The binder must cover a surface where greasy and charged groups sit side by side. The target, a MmcQ/YjbR family DNA-binding protein from Rhizobiaceae, offers aromatic rings, basic side chains and exposed strand backbone, and the problem is to bury its nonpolar parts without leaving polar groups unpaired. Every structure here is computed, and any effect on binding is a prediction rather than a measurement.

Target sequence: MRTEDLEKRALGLPGAVESAHFGKRDFRVGNRIFMSLPEAGRAVVKFTPDQQKLFLETEPGVCAAVPGGWGLKGWTSVYFADADEDIIGHVMDTAWRNVAPKTLIKTTAGD

Starting binder, a 65-residue minibinder: GPTYEEVERLFDRFYEENPDLEDEIDDIAYAFISNEDDPENEEIYARAKRELEELYARRQAERAQ

Modelled complex:
């Protein structure tokens, strides 16, 4: 999956916008970050610990816990370059739902 | 400037002391986590510390009102 495809998919989520912080690109909804792009081929999201556990078990070639205490809190690296687009879509949807305004979540529940 | 470990401990303390600010702290953490091996790491660590301190100062000003 190319970075451009990642961008298009992230910006397709309701209310999503692109921004930057400390010179690194991020994607936001309701002025909260749901995914960052620190480097080519690797994104970062924050999952709950339970969400992270599931993704690490089912997608170990795509998702990895950020090292140390960050990983224990649910921070997760997402290696999207060689990943299936449907898997990356699920990762983004999960991360987006964690911070999105409740109204926007209800609009997407019919999917 | 501050080390990665010093700033990491500061994040841990802020999360523990300010559970109602988790989302605001997360926005700063996204930038900090992403830059562990970046050649500009010292500047990034100092900026993350400053943003956390600014967030703390705003909270303290709110409590004084």
């Amino acid at each position: 999956m190319r970075t451009e495809d990642l961008e298009k998919r992230a910006l397709g989520l309701p209310g999503a916008v692109e921004s930057a912080h400390f010179g690194k690109r991020d994607f936001r909804v309701g002025n909260r970050i749901f995914m960052s792009l620190p480097e080519a081929g690797r994104a970062v999201v924050k999952f709950t610990p339970d969400q992270q556990k599931l993704f690490l078990e089912t997608e170990p070639g795509v998702c990895a816990a950020v090292p140390g205490g960050w990983g224990l809190k649910g921070w997760t690296s997402v290696y999207f370059a060689d990943a299936d687009e449907d898997i990356i879509g699920h990762v983004m949807d999960t991360a987006w739902r964690n911070v999105a305004p409740k109204t926007l979540i209800k609009t997407t529940a019919g999917d | 400037g501050p080390t990665y470990e010093e700033v990491e401990r500061l994040f841990d303390r802020f999360y523990e002391e300010n559970p109602d600010l988790e989302d605001e702290i997360d926005d700063i953490a996204y930038a900090f986590i992403s830059n562990e091996d970046d050649p500009e790491n010292e500047e990034i660590y100092a900026r993350a510390k400053r943003e956390l301190e600014e967030l703390y100062a705003r909270r303290q000003a709110e409590r004084a009102q």

The binder lays its second helix across the site. Its first helix flanks the target's Trp70 and Lys73, and its third flanks the target's His21 and Phe22. Every swap is made in the binder.

## Mutant 1: I33D, E51V

The binder's Ile33 rests against target Trp70 and Trp75, and its Glu51 hydrogen-bonds to target His21 and touches Phe22. With I33D and E51V, the mutant comes out behind the starting design in the prediction. Asp33 leaves both tryptophans, Val51 keeps only Phe22, and binder Ser34 and Asn35 lose contacts too. A carboxylate probably suits the indole rings poorly, though the lost hydrogen bond may also matter.

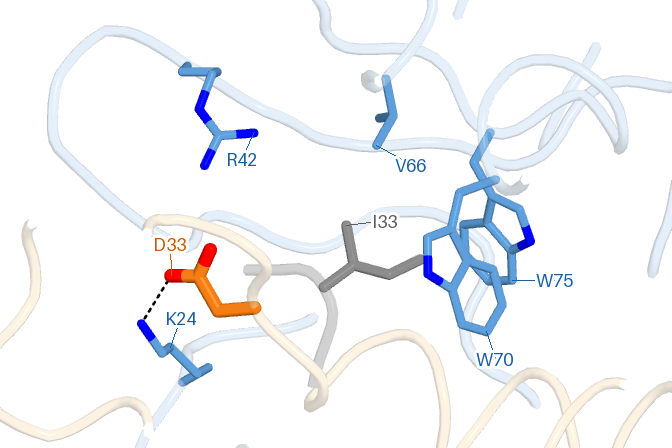
I33D near target Trp70 and Trp75, with the old side chain gray, the new one orange and target residues blue. Dashes in these pictures mark polar contacts in a single prediction; some don't hold up in repeat predictions, and the text doesn't count them.

## Mutant 2: A31Y

A31Y enlarges an alanine that touches target His21 and Phe22. The prediction puts it about level with the start. Tyr31 keeps both neighbors, reaches the target's Ile33 and hydrogen-bonds to the target's Asp26, but the added contact brings no clear gain.

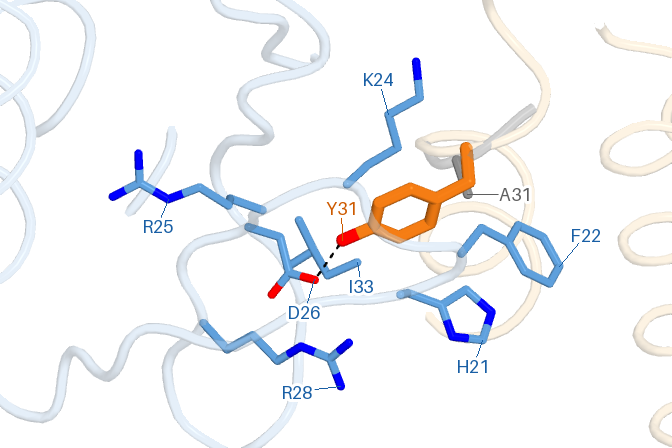
A31Y with target His21, Phe22, Asp26 and Ile33.

## Mutant 3: N18M, I44V, R47L

Binder Asn18 lies in a loop without a lasting target contact, while Ile44 and Arg47 lean on target Phe22. Together, N18M, I44V and R47L come out ahead in the prediction, giving a new best design so far. Met18 stays off the target, and Val44 and Leu47 still meet Phe22. Uncharged leucine may suit that ring better than arginine, but no swap can be credited alone.

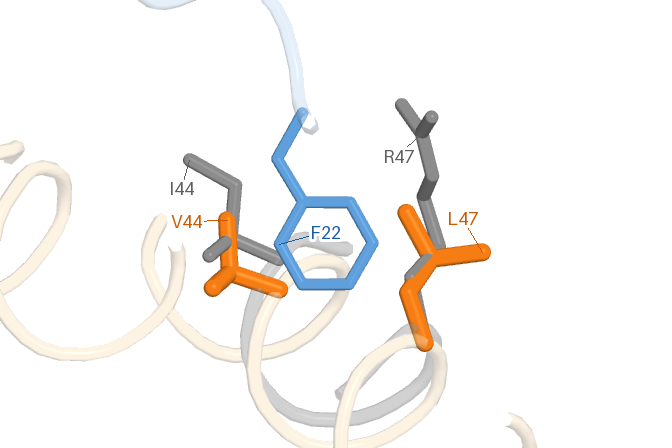
R47L and I44V beside target Phe22.

## Mutant 4: Y30V, I33F, E51L

Binder Tyr30 lies across the target's strands and Trp75, hydrogen-bonding to the backbone of Phe34 and Lys46. Binder Ile33 touches target Val66 and both tryptophans, and Glu51 bonds to target His21. Combining Y30V, I33F and E51L leaves the mutant behind the best design so far in the prediction. Phe33 adds target Val44, but Val30 retains only Trp75 and Leu51 merely grazes Phe22. The extra ring apparently cannot repay the lost packing and hydrogen bonds.

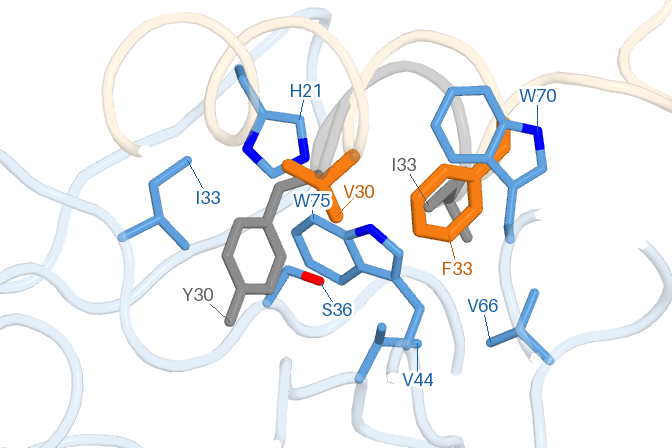
Y30V and I33F with target Ile33, Val44, Trp70 and Trp75.

## Mutant 5: D26L, E36A

D26L replaces an aspartate that pairs with target Lys46 and touches Trp75, and E36A trims a glutamate that brushes target Val66 and Trp70. This mutant comes out far behind in the prediction. Leu26 keeps Trp75 but not the lysine, Ala36 has no stable contact, and binder Glu22 also loses Lys46. At target Arg32, binder Asp23 takes over Glu24's salt bridge. Stripping Lys46 of its acidic partners is the likeliest cost.

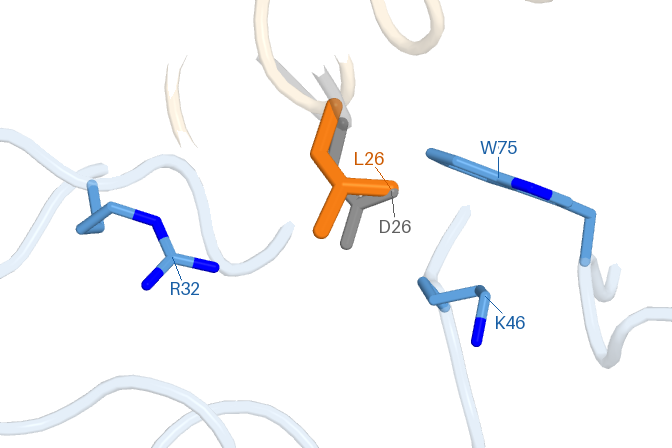
D26L with target Arg32, Lys46 and Trp75.

## Mutant 6: L47M

Binder Leu47 sits against target Phe22. After L47M, the prediction is essentially unchanged. Methionine meets the same ring, which suggests that either nonpolar shape will serve.

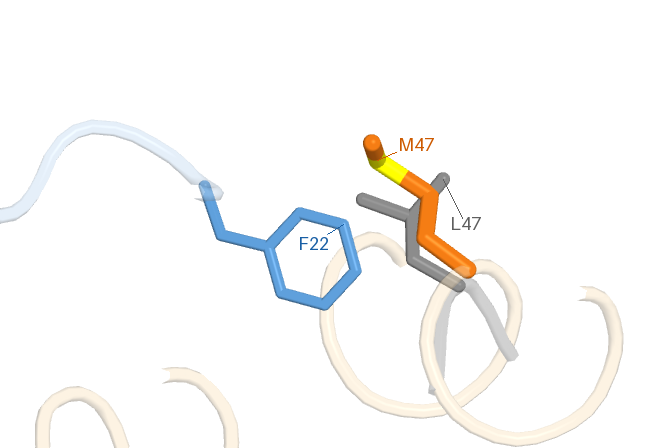
L47M beside target Phe22.

## Mutant 7: D23G, A31G

D23G removes a side chain lying against target Arg32, and A31G removes a methyl group against target His21 and Phe22. The pair comes out ahead in the prediction and joins the best design so far. Both glycines only skim their old neighbors, while binder Ile28 now reaches Phe22. Glycine usually destabilizes helices, but here the extra room may let the helix settle differently. Since tyrosine at 31 was tolerated, simple crowding there is a doubtful explanation.

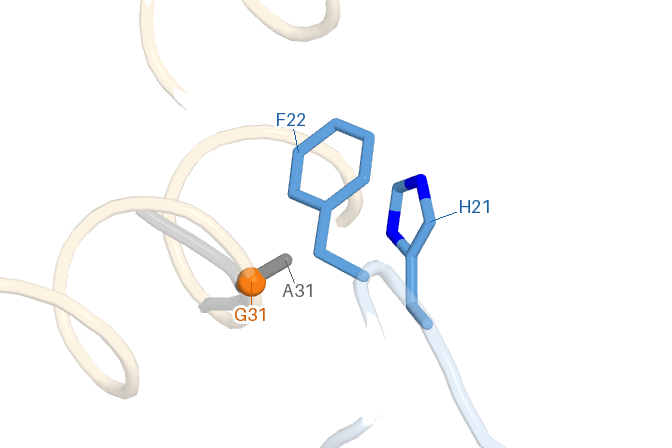
A31G with target His21 and Phe22.

## Mutant 8: Y30A

Binder Tyr30 contacts the target's Ile33, Met35, Ser36, Val44, Val45 and Trp75, besides bonding to its backbone. Y30A alone puts the mutant far behind in the prediction, and the binder can no longer be placed reliably. Tyrosine probably anchors the helix, its ring covering nonpolar surface while its hydroxyl satisfies backbone groups. Alanine can do neither.

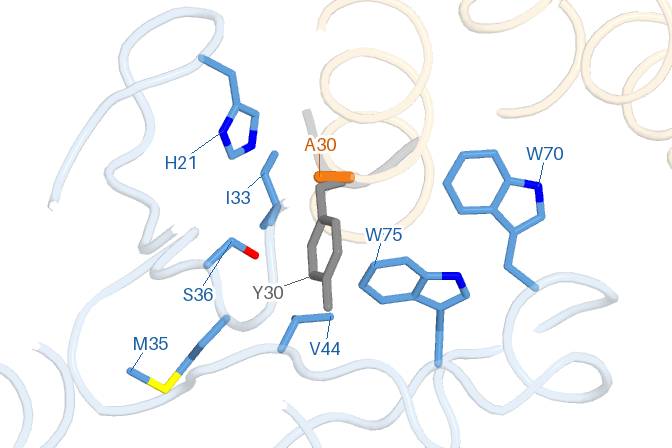
Y30A with target Ile33, Met35, Ser36, Val44 and Trp75.

## Mutant 9: D12G, S34G

Binder Asp12 forms a salt bridge with target Lys73, and Ser34 hydrogen-bonds to target Ser36 while touching Lys24 and Pro38. In the prediction, D12G with S34G comes out behind. The bridge and hydrogen bond vanish, and binder Tyr15 and Asn35 lose contacts, although Asp38 gains a bridge to target Lys24. The loss at Lys73, or helices loosened by glycine, could be responsible.

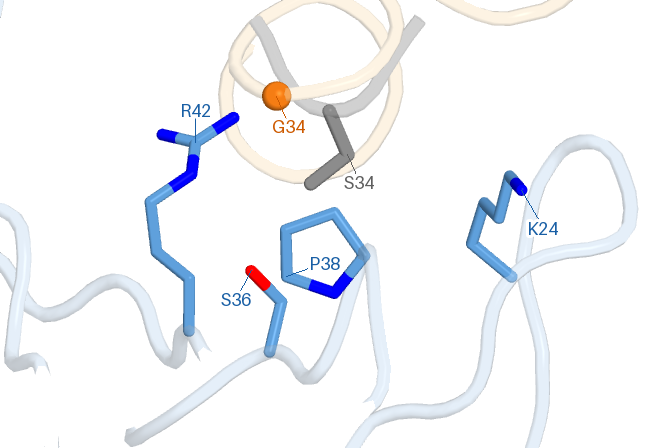
S34G with target Lys24, Ser36, Pro38 and Arg42.

## Mutant 10: E22T, A29W, E51M

Binder Glu22 pairs with target Lys46, Ala29 nestles against target Trp70 and Trp75, and Glu51 bonds to target His21. The prediction places E22T, A29W and E51M together far behind, with no dependable binding arrangement. Tryptophan may be too bulky for the alanine's niche, but two polar partners disappear as well.

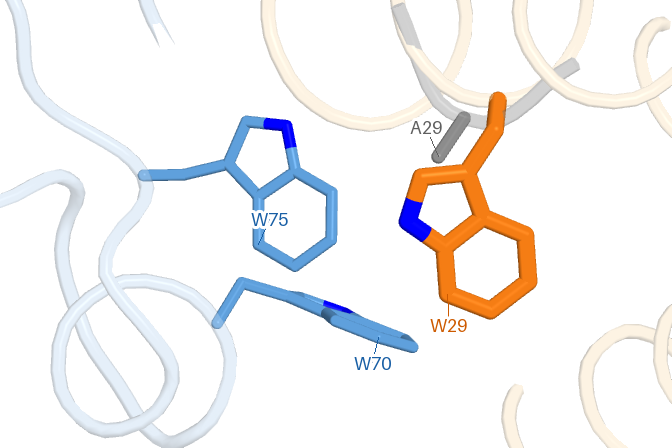
A29W with target Trp70 and Trp75.

## Mutant 11: E22R, A29K, Y30V

E22R, A29K and Y30V alter the binder's contacts with target Lys46, the tryptophan pair and the strands, respectively. This combination comes out far behind in the prediction, and its placement is uncertain. Losing the tyrosine could explain much, and the new positive charges near Lys46 and the rings plausibly add to the cost.

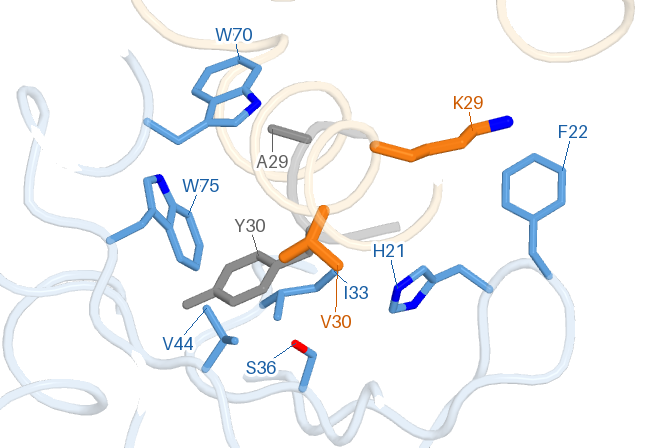
Y30V and A29K with target Ile33, Val44, Trp70 and Trp75.

## Mutant 12: E8S, E22R

E8S shortens a glutamate lying against target Trp70, while E22R reverses the charge of a partner of target Lys46. The mutant lands far behind in the prediction, without a trustworthy docked structure. Tyr30 is intact, so it is evidently not sufficient. Repulsion between Arg22 and the lysine is a reasonable suspect, though E8S may contribute.

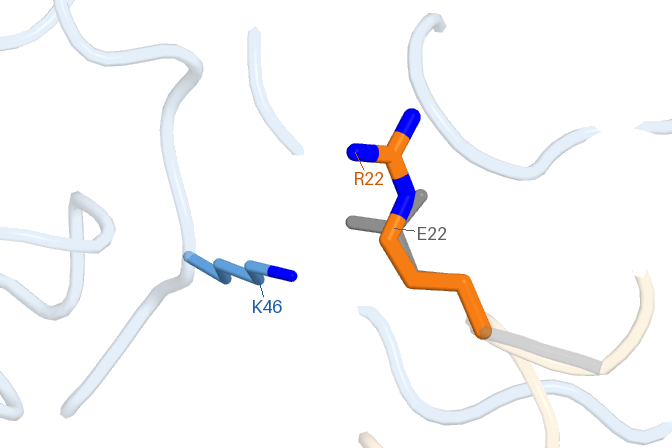
E22R near target Lys46, with the mutant overlaid on the earlier design's pose.

## Mutant 13: I33Y, N35D, E51V

Binder Ile33 touches both target tryptophans, Asn35 bonds to the backbone of target Phe22 and touches Lys24, and Glu51 bonds to target His21. With I33Y, N35D and E51V, the design comes out far behind in the prediction. Tyr33 meets target Val66 and Trp70 but misses Trp75. Asp35 and Val51 disengage, and binder Ser34 and Val44 lose contacts too. Aspartate lacks asparagine's side-chain hydrogen-bond donor, which may help explain the retreat from Phe22.

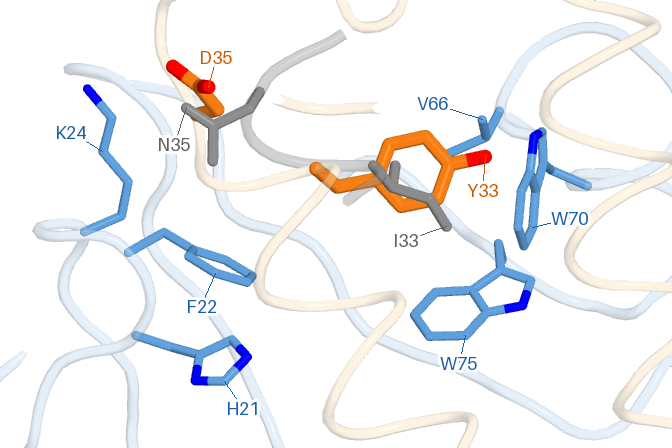
I33Y and N35D with target Phe22, Lys24, Trp70 and Trp75.

## Mutant 14: E22D, E24G, D26E

Binder Glu22 and Asp26 both pair with target Lys46, and Glu24 with target Arg32. E22D and D26E change side-chain length, while E24G removes an acid. The result is far behind in the prediction, with no reliable fit to the target. The bridges to Lys46 may require exact reach, though the missing Arg32 partner or another helical glycine could also be responsible.

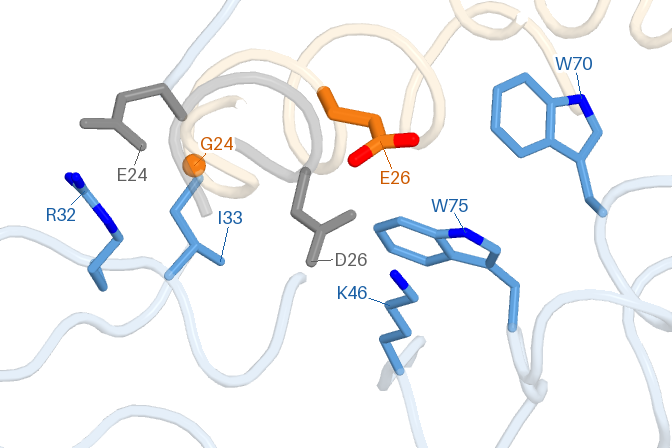
D26E and E24G near target Arg32, Lys46 and Trp75, with the mutant overlaid on the earlier design's pose.

## Mutant 15: Y4E

Binder Tyr4 hydrogen-bonds to target Trp70. Y4E comes out ahead in the prediction and is carried forward. Glu4 makes no persistent target contact, but binder Glu8 now bonds to Trp70, and Asp38 pairs with target Lys24. The benefit seems indirect, perhaps helped by extra negative charge near a basic site.

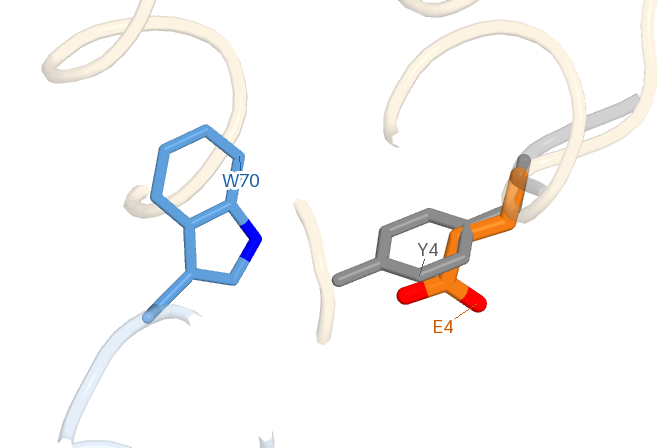
Y4E near target Trp70.

## Mutant 16: S34A

S34A removes the hydroxyl that bonds to target Ser36 from a residue also touching Lys24 and Pro38. The mutant draws roughly even in the prediction and is not kept. Ala34 preserves the packing, so the hydrogen bond appears dispensable and is unlikely to explain mutant 9.

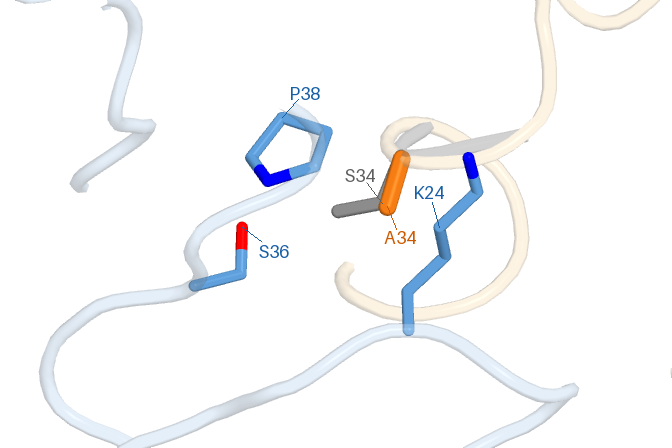
S34A with target Lys24, Ser36 and Pro38.

## Mutant 17: P39A

Binder Pro39 sits in a loop with no regular target contact. P39A comes out behind in the prediction. Alanine is equally detached, so contacts do not explain this; proline may stiffen the loop that holds Asp38.

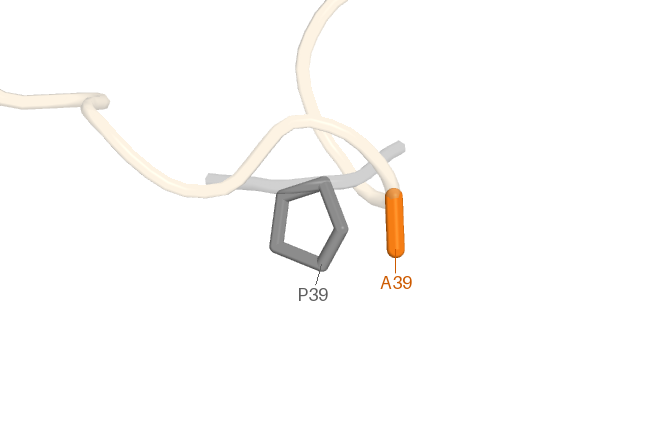
P39A, with no target residue close enough to draw.

## Mutant 18: E43R

E43R reverses a charge on the third helix that has no stable target partner. The prediction hardly moves. Arg43 finds no partner either, suggesting that charge matters little here.

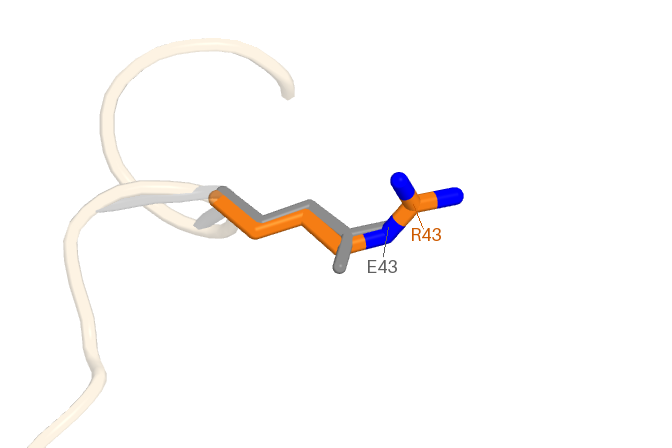
E43R, with no target residue nearby.

## Mutant 19: D20E

D20E lengthens a loop aspartate that does not engage the target. It comes out about level in the prediction. Glu20 also stays clear, and either acid seems acceptable.

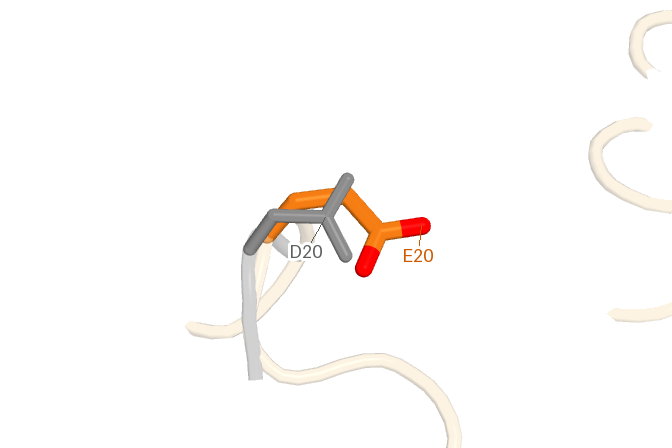
D20E, with no target residue in range.

## The best design overall

Mutant 15 is the best overall, carrying Y4E, N18M, D23G, A31G, I44V and R47L. It comes out far ahead of the start in the prediction, with a confidently modelled interface.

Final sequence: GPTEEEVERLFDRFYEEMPDLEGEIDDIAYGFISNEDDPENEEVYALAKRELEELYARRQAERAQ

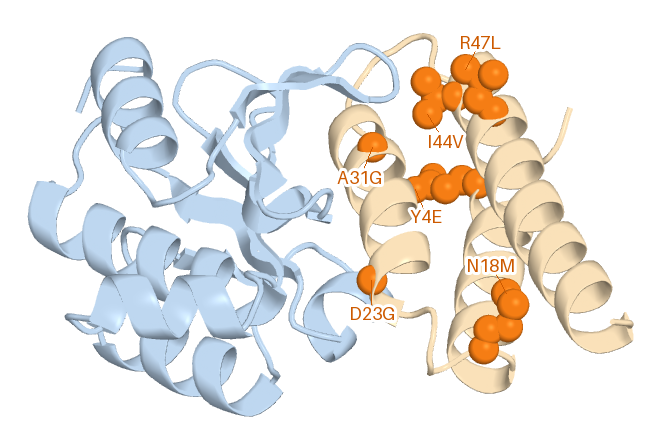
The final complex, with the target pale blue, the binder pale orange and side chains changed from the start as orange spheres.

## What this target wants

The predictions favor tyrosine at binder position 30, covering the target's strands and bonding to their backbone. Beside it, they favor small Ala29 and branched, nonpolar Ile33 against target Trp70 and Trp75, although these were only changed alongside other swaps.

Around that core, the favored designs match acids to bases: binder Glu22 and Asp26 to target Lys46, Glu24 and the untested Asp27 to Arg32, Asp12 to Lys73, and Asp38 to Lys24. Target Phe22 takes nonpolar neighbors, including Val44 and leucine or methionine at 47. Binder Asn35 and Glu51 supply nearby hydrogen bonds, and every mutant lacking Glu51 falls behind, though none isolates it.

The predictions argue against shrinking Tyr30, disturbing the acids at target Lys46, putting bulk or charge at binder positions 29 and 33, or replacing Pro39 with alanine. Binder positions 20, 31, 34 and 43 allow some freedom, and added contact alone does not guarantee better predicted binding.